The starting design is an antibody Fv modelled against dynein light chain.

Target sequence: MADDNKSPPPTAREKLDAQIKSADMTDDMQQEAIEVAQEAMGKFSIEKDIAQHIKRTFDDRKGPTWHCIVGRNFGSYVTHETKHFIYFYLGHCAILLFKTQ

Starting design: VH: QVQLLESGAVLARPGTSVKISCKASGFSKYDKGYHWVKQRPGQGLEWIGGNRQYDGKLMYDPKFQGRVTITADTSTSTVFMELSSLRSEDTAVYYCARGTSVLFEYWGQGTLVTVSS VL: DIQMTQSPSSLSASVGDRVTITCKASQDISDRLSWYQQKPEKAPKSLIYYASILADGVPSRFSGSGSGTDYTLTISSLQPEDFATYYCLQGDSYPLTFGGGTKVEIK

Modelled complex:
């Protein structure tokens, strides 16, 4: 990663904008979730690998047990720990991230 | 931008204690895990202990438990390691590192502790 | 405690060679393994985490592979700046344990 996206063009760069659709999560943690998802999408192209990276990162940083689903079009119905749920779009991906226990 | 700065080199006598500081700057408040790593001259890396990032639980290698105490001052973003009852084999460089158990992403410059009789 | 057996302890190679370093854990560590590079008189630098993911800024000639108990760091085309000592670290169980290190010398 070293092409035309390292200089100070207004973008630049690389971050896809997040669209938070639903959240029960502190603002700091929401921002961390978005950043980890951006990292995952930069490193992986397959949705299950993106989800694995987000889940493992949150398990290690925030403690188990997190669950992550990445896709384009899905329904979900889950129970989550209070203040540990976010659903957001990042580019064309819908990302559901939540903690149980 | 992101930096871990350790305190300066120490010359100590056997049987005394040393306390090393590690000041963090430029970090977001997302990451709070710190680890201490020992390296004797010409030798490999050895984990001493650290705090688990998500609950703060202190974990020590049993070889050092009882002689090592890890503390923190969150108001100054500084972590400390105190090693007591110093012996000649404690002569080493001591690194602080920041990250999770699967990635020590940032490292201090190391603190040389020399224990001489 | 999980023992990490790293091999070889040292090796010599020429610029351009493929270099392979292994770490074997005494029990399954579920890909919770990282690799570090250390040059003389310097702090270690992270290379790889979760066994196979490159840390930011690490050249693509570095790669990691393996699962379970057996893990490998590969340098596909050795460069002069790769002269260093390499360590693995298991992050599955406390106490965290490093491998013994592999010193890579350039011929």
């Amino acid at each position: 990663m070293a092409d035309d996206n390292k200089s100070p063009p207004p973008t630049a760069r690389e971050k896809l904008d997040a669209q938070i659709k639903s959240a029960d999560m502190t603002d700091d943690m929401q921002q961390e979730a978005i950043e980890v998802a951006q990292e995952a999408m930069g490193k992986f192209s397959i949705e299950k690998d993106i989800a694995q990276h987000i889940k493992r990162t949150f398990d290690d940083r925030k403690g188990p047990t997190w669950h992550c689903i990445v896709g384009r079009n899905f329904g979900s119905y889950v129970t989550h720990e209070t203040k540990h749920f976010i659903y957001f779009y990042l580019g064309h991906c819908a990302i559901l991230l939540f903690k149980t226990q | 931008q992101v930096q871990l700065l350790e305190s300066g080199a120490v010359l100590a006598r056997p049987g005394t204690s040393v306390k090393i500081s590690c000041k963090a700057s430029g970090f977001s408040k997302y990451d709070k895990g710190y680890h201490w790593v020992k390296q004797r001259p010409g030798q490999g890396l050895e984990w001493i202990g650290g705090n688990r990032q998500y609950d703060g639980k202190l974990m020590y290698d049993p070889k050092f438990q009882g002689r090592v105490t890890i503390t923190a001052d969150t108001s100054t973003s500084t972590v400390f390691m105190e090693l007591s009852s110093l012996r000649s084999e404690d002569t080493a460089v001591y690194y602080c590192a920041r990250g999770t158990s699967v990635l020590f992403e940032y490292w201090g410059q190391g603190t040389l502790v020399t224990v001489s009789s | 405690d999980i023992q990490m057996t790293q091999s070889p302890s040292s090796l010599s190679a020429s610029v351009g060679d493929r270099v392979t370093i292994t770490c074997k854990a005494s029990q399954d560590i579920s890909d919770r393994l990282s690799w570090y590079q250390q040059k003389p008189e310097k702090a270690p630098k992270s290379l790889i985490y979760y066994a196979s993911i490159l840390a930011d800024g690490v050249p693509s000639r570095f790669s990691g592979s393996g699962s379970g108990t057996d893990y490998t760091l590969t340098i596909s085309s050795l460069q002069p700046e790769d002269f260093a000592t390499y360590y693995c670290l298991q992050g599955d169980s406390y106490p965290l344990t490093f491998g013994g290190g592999t010193k890579v010398e350039i011929k």

Every structure and effect on binding described here is an estimate from a structure prediction model, and none is measured. Binder residues are labelled VH or VL and numbered sequentially along each chain.

The Fv sits across a largely helical surface. VH K29 forms a salt bridge with target D28, and VH Y30 rests on target E32. VH Q53 lies against target R61, while VH Y54 covers target K62, G63 and P64. Target D60 meets VH T100, pairs with VL R32 and accepts a hydrogen bond from VL Y50, which also lies along target R56 and hydrogen-bonds to its backbone.

Further along, VL Y49 rests on target H53, and VL I53 on target K43 and F44. Target K43 also bonds to the backbone of VL L54 and pairs with VL D56, which sits near the like-charged target E39.

## Step 1: VH K29H and VL Y49S

The model says VH K29H with VL Y49S greatly weakens the interface, so the starting design remains the incumbent. The variant has no reliable pose, leaving only the old contacts to reason from. In CDR-H1, a shorter, mostly neutral histidine is unlikely to keep the salt bridge to target D28. In the VL framework, serine cannot cover target H53 as a ring does. Either loss could be responsible.

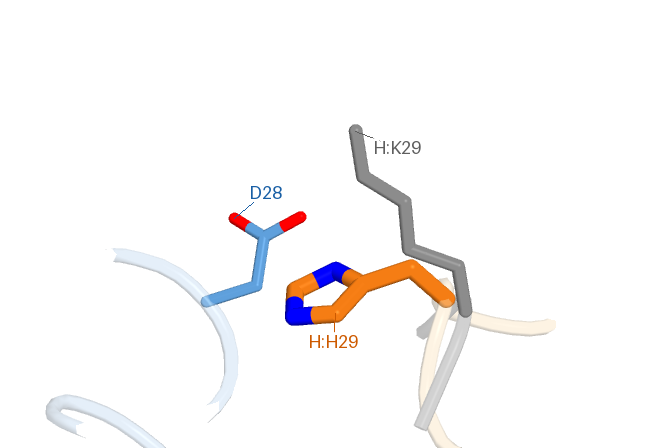
VH K29H near target D28, with the old side chain gray, the new one orange and the target residue blue. Only one of the repeated predictions is pictured each time, with dashes for its possible hydrogen bonds; only those that persist from model to model count as bonds in the text.

## Step 2: VH Y30N, Q53M and Y54G

In the VH Y30N, Q53M and Y54G variant, predicted recognition of the target is far poorer than in the incumbent, which stays. The model cannot place this variant with confidence. Two rings disappear, one from target E32 and one from target K62 to P64, and methionine replaces a polar amide beside target R61. Lost aromatic packing is a plausible cause, but the three effects cannot be separated.

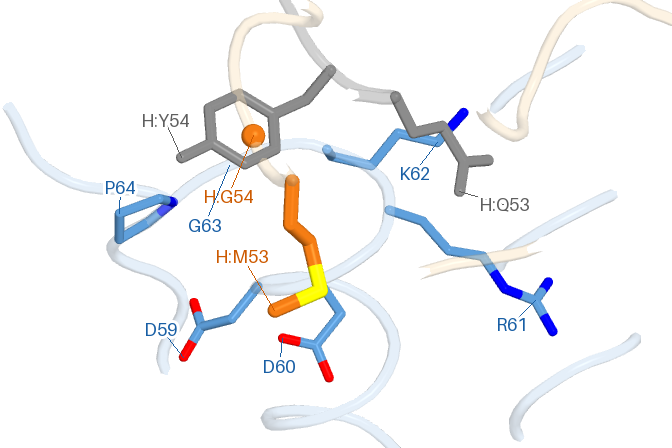
VH Y54G and Q53M laid onto the earlier design's pose, beside target D59 through P64.

## Step 3: VL I53V and L54T

Here is the deal with VL I53V plus L54T: the variant is predicted to bind better, and it becomes the incumbent. The pose shifts, and in CDR-L2 the smaller VL V53 keeps target K43 while losing target F44. VL T54 retains the hydrogen bond to target K43, which uses the binder's backbone and so does not require leucine. These contacts do not explain the gain, and neither replacement can be credited alone.

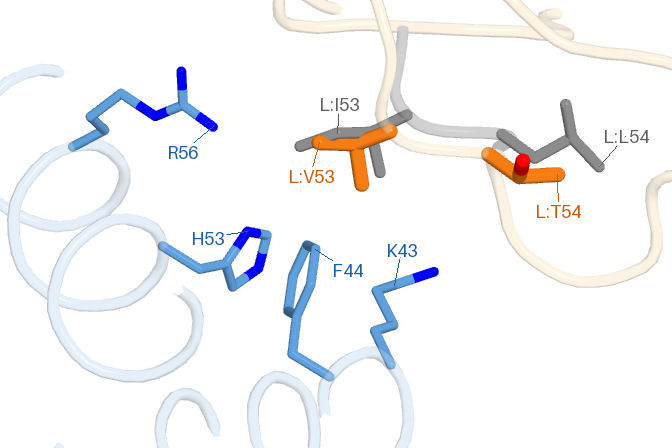
VL I53V and L54T with target K43, F44, H53 and R56.

## Step 4: VH Y34L

The model says VH Y34L leaves the interface about as strong as before, and the replacement is not carried forward. Neither tyrosine nor leucine at this CDR-H1 position holds a lasting contact with the target, which probably explains the tolerance.

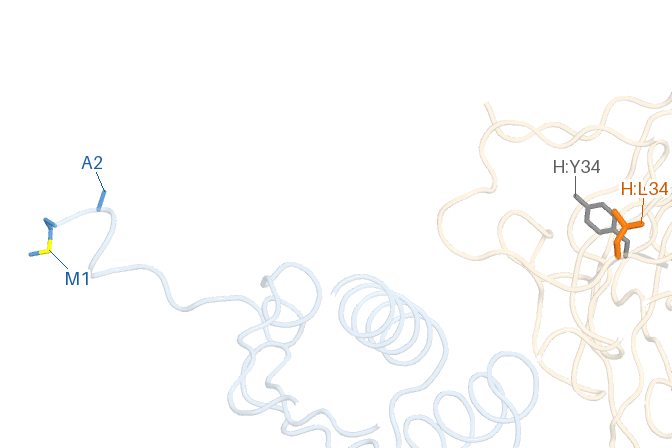
VH Y34L with target M1 and A2.

## Step 5: VL Y49R

In the VL Y49R variant, modelled recognition is far poorer than in the incumbent, so tyrosine stays. Arginine trades ring packing on target H53 for a hydrogen bond to it and a salt bridge with target E39, but also brings positive charge near target K43 and R61.

The pose shifts. VH V102 gains contact with target D60 and VL D31 pairs with target R56, while hydrogen bonds break between VH Y30 and target E35 and between VL Y50 and the target R56 backbone. Repulsion and lost packing seem to outweigh the new salt bridges.

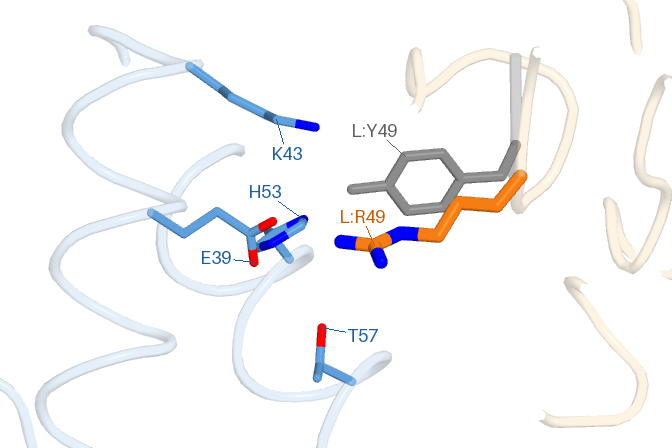
VL Y49R with target E39, K43, H53 and T57.

## Step 6: VL V53S

The verdict on VL V53S is that it is expected to bind far worse, and valine stays. Valine lies against target K43, whereas serine keeps no stable contact. In the shifted pose, VL Y49 leaves target H53 to hydrogen-bond with target K43, and VH Y30 and VL Y50 lose their bonds to the target backbone. New polar contacts elsewhere do not compensate. The position appears to need a nonpolar surface, which suits the hydrocarbon stem of a lysine.

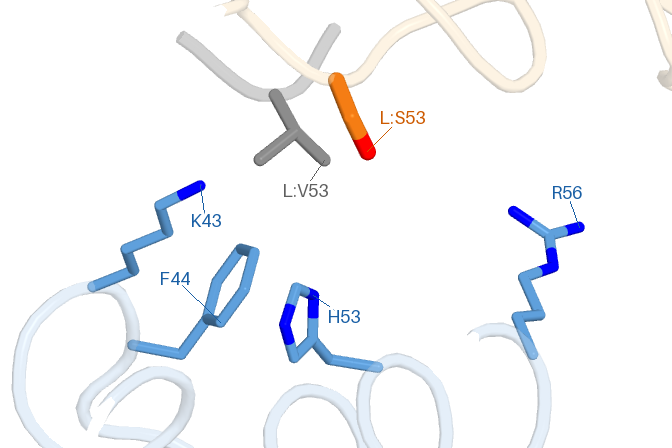
VL V53S with target K43, F44, H53 and R56.

## Step 7: VH N51K

The model says VH N51K weakens the interface, and the incumbent stands. Neither residue at this CDR-H2 position steadily touches the target, yet the pose moves. VH K32 and R52 reach target R61 and K62, respectively, while VH Q53 loses target R61 and VH Y54 exchanges target G63 for M29. VH Y30 also loses its bond to the target E32 backbone. The longer, charged side chain presumably acts indirectly, by disturbing the neighbouring loops.

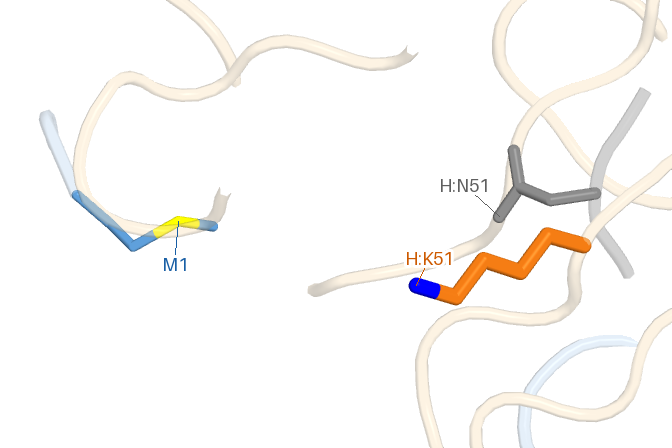
VH N51K with target M1.

## Step 8: VH G26L

In the VH G26L variant, predicted recognition is about equal to that of the incumbent, which is retained. This CDR-H1 position makes no persistent target contact before or after. The pose shifts and VH Y30 loses its hydrogen bond to the target E32 backbone, suggesting that this bond is dispensable.

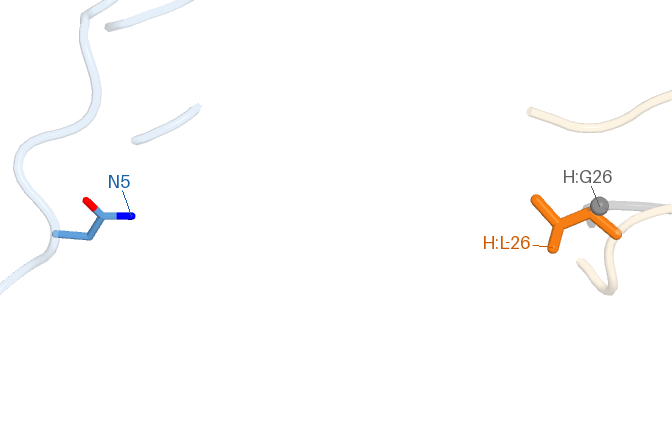
VH G26L with target N5.

## Step 9: VH S28N and VL V53D

Here is how VH S28N with VL V53D fares: computed binding is far worse, and both are dropped. No trustworthy pose emerges. VH S28 has no regular target contact in the incumbent, while VL V53 rests on target K43. Aspartate might seem a natural partner for lysine, but it removes nonpolar surface and is costly to bury. That reading agrees with the serine result, although VH S28N may contribute.

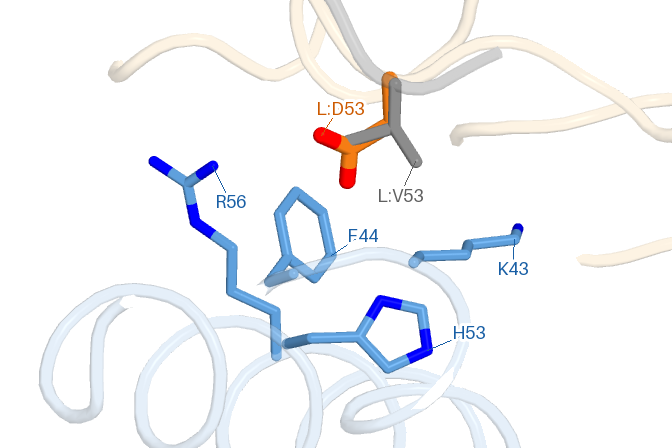
VL V53D with target K43, F44, H53 and R56.

## Step 10: VH Y30R

The model says VH Y30R strengthens the interface, making this variant the incumbent. The outgoing tyrosine lies on target E32 and E35, hydrogen-bonding to E35 and to the backbone of E32. With a shift in pose, arginine lies along target D28 and E32 and forms salt bridges with target D28 and E35. A long, positive side chain plausibly suits this acidic patch, in contrast to the mixed charges around VL position 49.

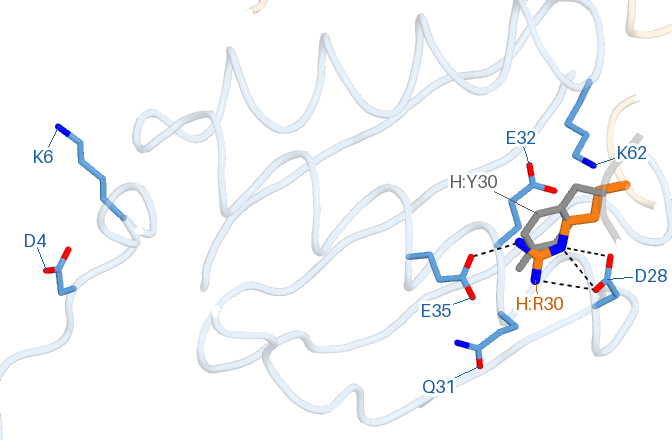
VH Y30R with target residues including D28, Q31, E32 and E35.

## Step 11: VH R30Y, D31I and E105A

In the VH R30Y, D31I and E105A variant, predicted recognition is improved over the incumbent, and all three are carried forward. The restored tyrosine gives up arginine's salt bridges and rests on target E32 and E35, while VH K29 regains its pairing with target D28. VH D31I sacrifices a salt bridge to target K62 but removes a negative charge near target E32, and the isoleucine only grazes target R61. VH position 105, in CDR-H3, has no lasting target contact either way.

Shedding negative charge near an acidic surface may explain the gain, but no replacement is isolated. In particular, this does not show that tyrosine beats arginine.

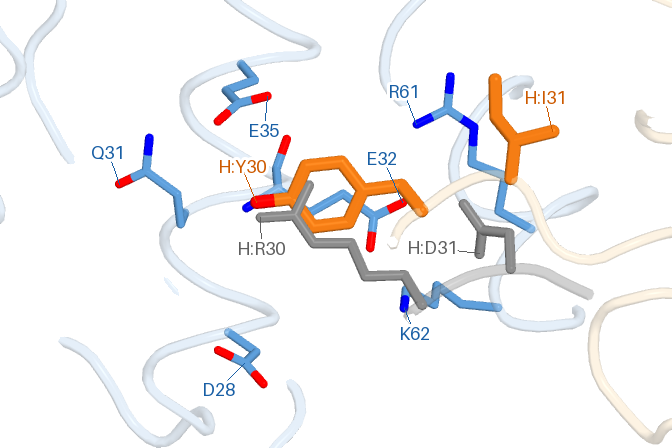
VH R30Y and D31I with target D28, Q31, E32, E35, R61 and K62.

## Step 12: VH Y30N, VL R32K and VL T54S

Here is the deal with VH Y30N plus VL R32K and T54S: the variant is predicted to bind far worse and is set aside. VH N30 no longer reaches target E32 and E35. In CDR-L1, VL K32 loses the salt bridge to target D60 despite keeping the charge, perhaps for lack of arginine's reach. VL S54 preserves the backbone bond to target K43. The pose shifts and VL Y50 loses its bond to the target R56 backbone, so several losses may share the blame.

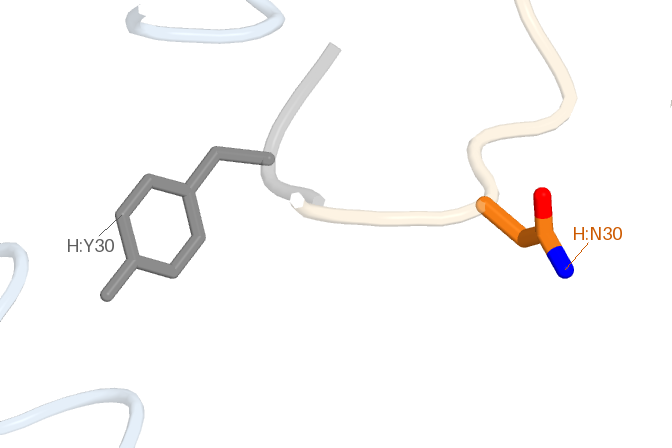
VH Y30N, with the old binder laid onto the new pose and no target residue close enough to draw.

## Step 13: VH I31P, VH Y54L and VL Y50F

The model says VH I31P and Y54L with VL Y50F severely weaken the interface, and the incumbent stays. The variant's placement is too uncertain to read contacts from. Phenylalanine lacks the hydroxyl that lets VL Y50 bond to target D60 and the target R56 backbone. Leucine offers no flat ring to target K62 to P64, and proline, replacing a marginal contact with target R61, may distort CDR-H1. Any of these could matter.

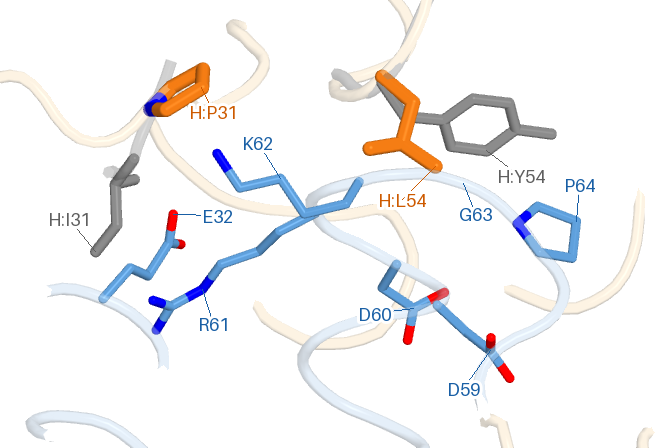
VH Y54L and I31P laid onto the earlier design's pose, with target E32 and D59 through P64.

## Step 14: VH I31F, VH V102F and VL Y49V

In the VH I31F, VH V102F and VL Y49V variant, modelled recognition is far poorer than in the incumbent, so none is kept. VH F31 merely brushes target E39 and R61. In CDR-H3, VH F102 turns a glancing contact with target D60 into packing against target R56 and D60. VL V49 meets target F44 instead of H53.

The shifted pose adds hydrogen bonds from CDR-H1, but VL R32 loses target D60, VH Y54 loses target P64, and VL Y50 loses its bond to the target R56 backbone. Redistributing bulk may push the Fv off more valuable contacts.

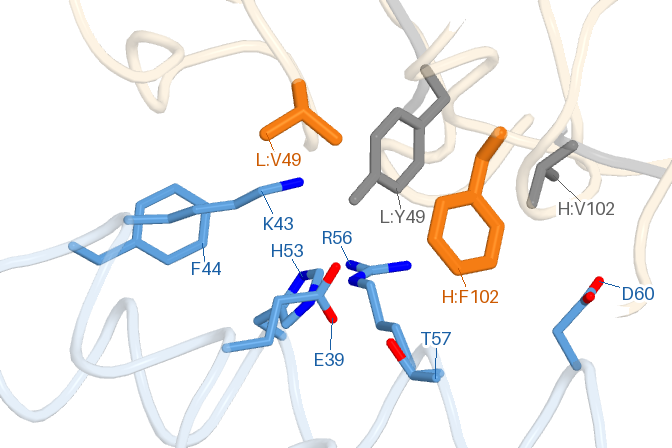
VH V102F and VL Y49V with target residues including F44, H53, R56 and D60.

## Step 15: VL Y50I and T54I

The verdict on VL Y50I with T54I is that expected binding is far worse, and the incumbent holds. VL I50 still lies against target R56 but cannot make tyrosine's hydrogen bonds, whereas VL I54 keeps the backbone bond to target K43. VH T100 and V102 gain contacts with target D60, and VH Q53 loses target R61. The missing tyrosine is the likelier cause, though it is not tested alone.

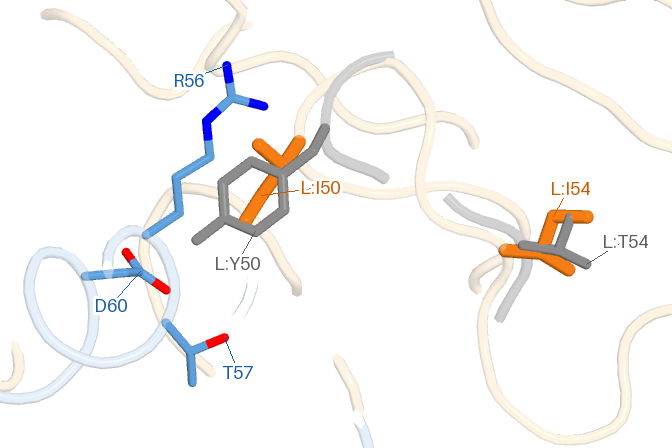
VL Y50I and T54I with target R56, T57 and D60.

## The resulting design and what the target wants

The best design is the one from step 11, predicted to bind far better than the start and with a confidently modelled interface. It carries VH D31I, VH E105A, VL I53V and VL L54T.

Final design: VH: QVQLLESGAVLARPGTSVKISCKASGFSKYIKGYHWVKQRPGQGLEWIGGNRQYDGKLMYDPKFQGRVTITADTSTSTVFMELSSLRSEDTAVYYCARGTSVLFAYWGQGTLVTVSS VL: DIQMTQSPSSLSASVGDRVTITCKASQDISDRLSWYQQKPEKAPKSLIYYASVTADGVPSRFSGSGSGTDYTLTISSLQPEDFATYYCLQGDSYPLTFGGGTKVEIK

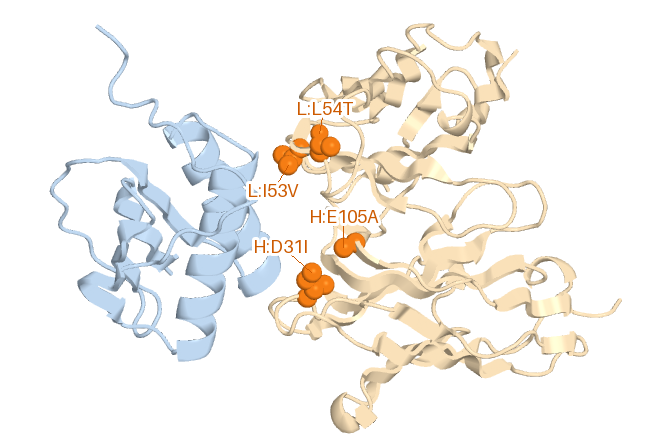
The whole final complex, with the target pale blue, the binder pale orange and side chains that differ from the start as orange spheres.

The predictions favor tyrosine at VL 50 and arginine at VL 32 around target R56 and D60. Every far poorer variant with a readable pose loses the bond from VL Y50 to the target R56 backbone. They also favor a ring at VL 49 against target H53 and a compact nonpolar residue at VL 53, which in the final design touches both target K43 and F44. VL 54 holds target K43 through its backbone with every side chain tried, alongside the salt bridge from VL D56.

Facing acidic target D28, E32 and E35, the predictions favor lysine at VH 29, tyrosine or arginine at VH 30, and possibly an uncharged VH 31. VH Q53 and Y54 cover target R61 to P64, though they, like VH K29, VL R32 and VL Y50, are replaced only in combinations. The predictions argue against small polar residues at VL 53, arginine at VL 49, lysine at VH 51, and exchanging the contacting tyrosines for smaller side chains.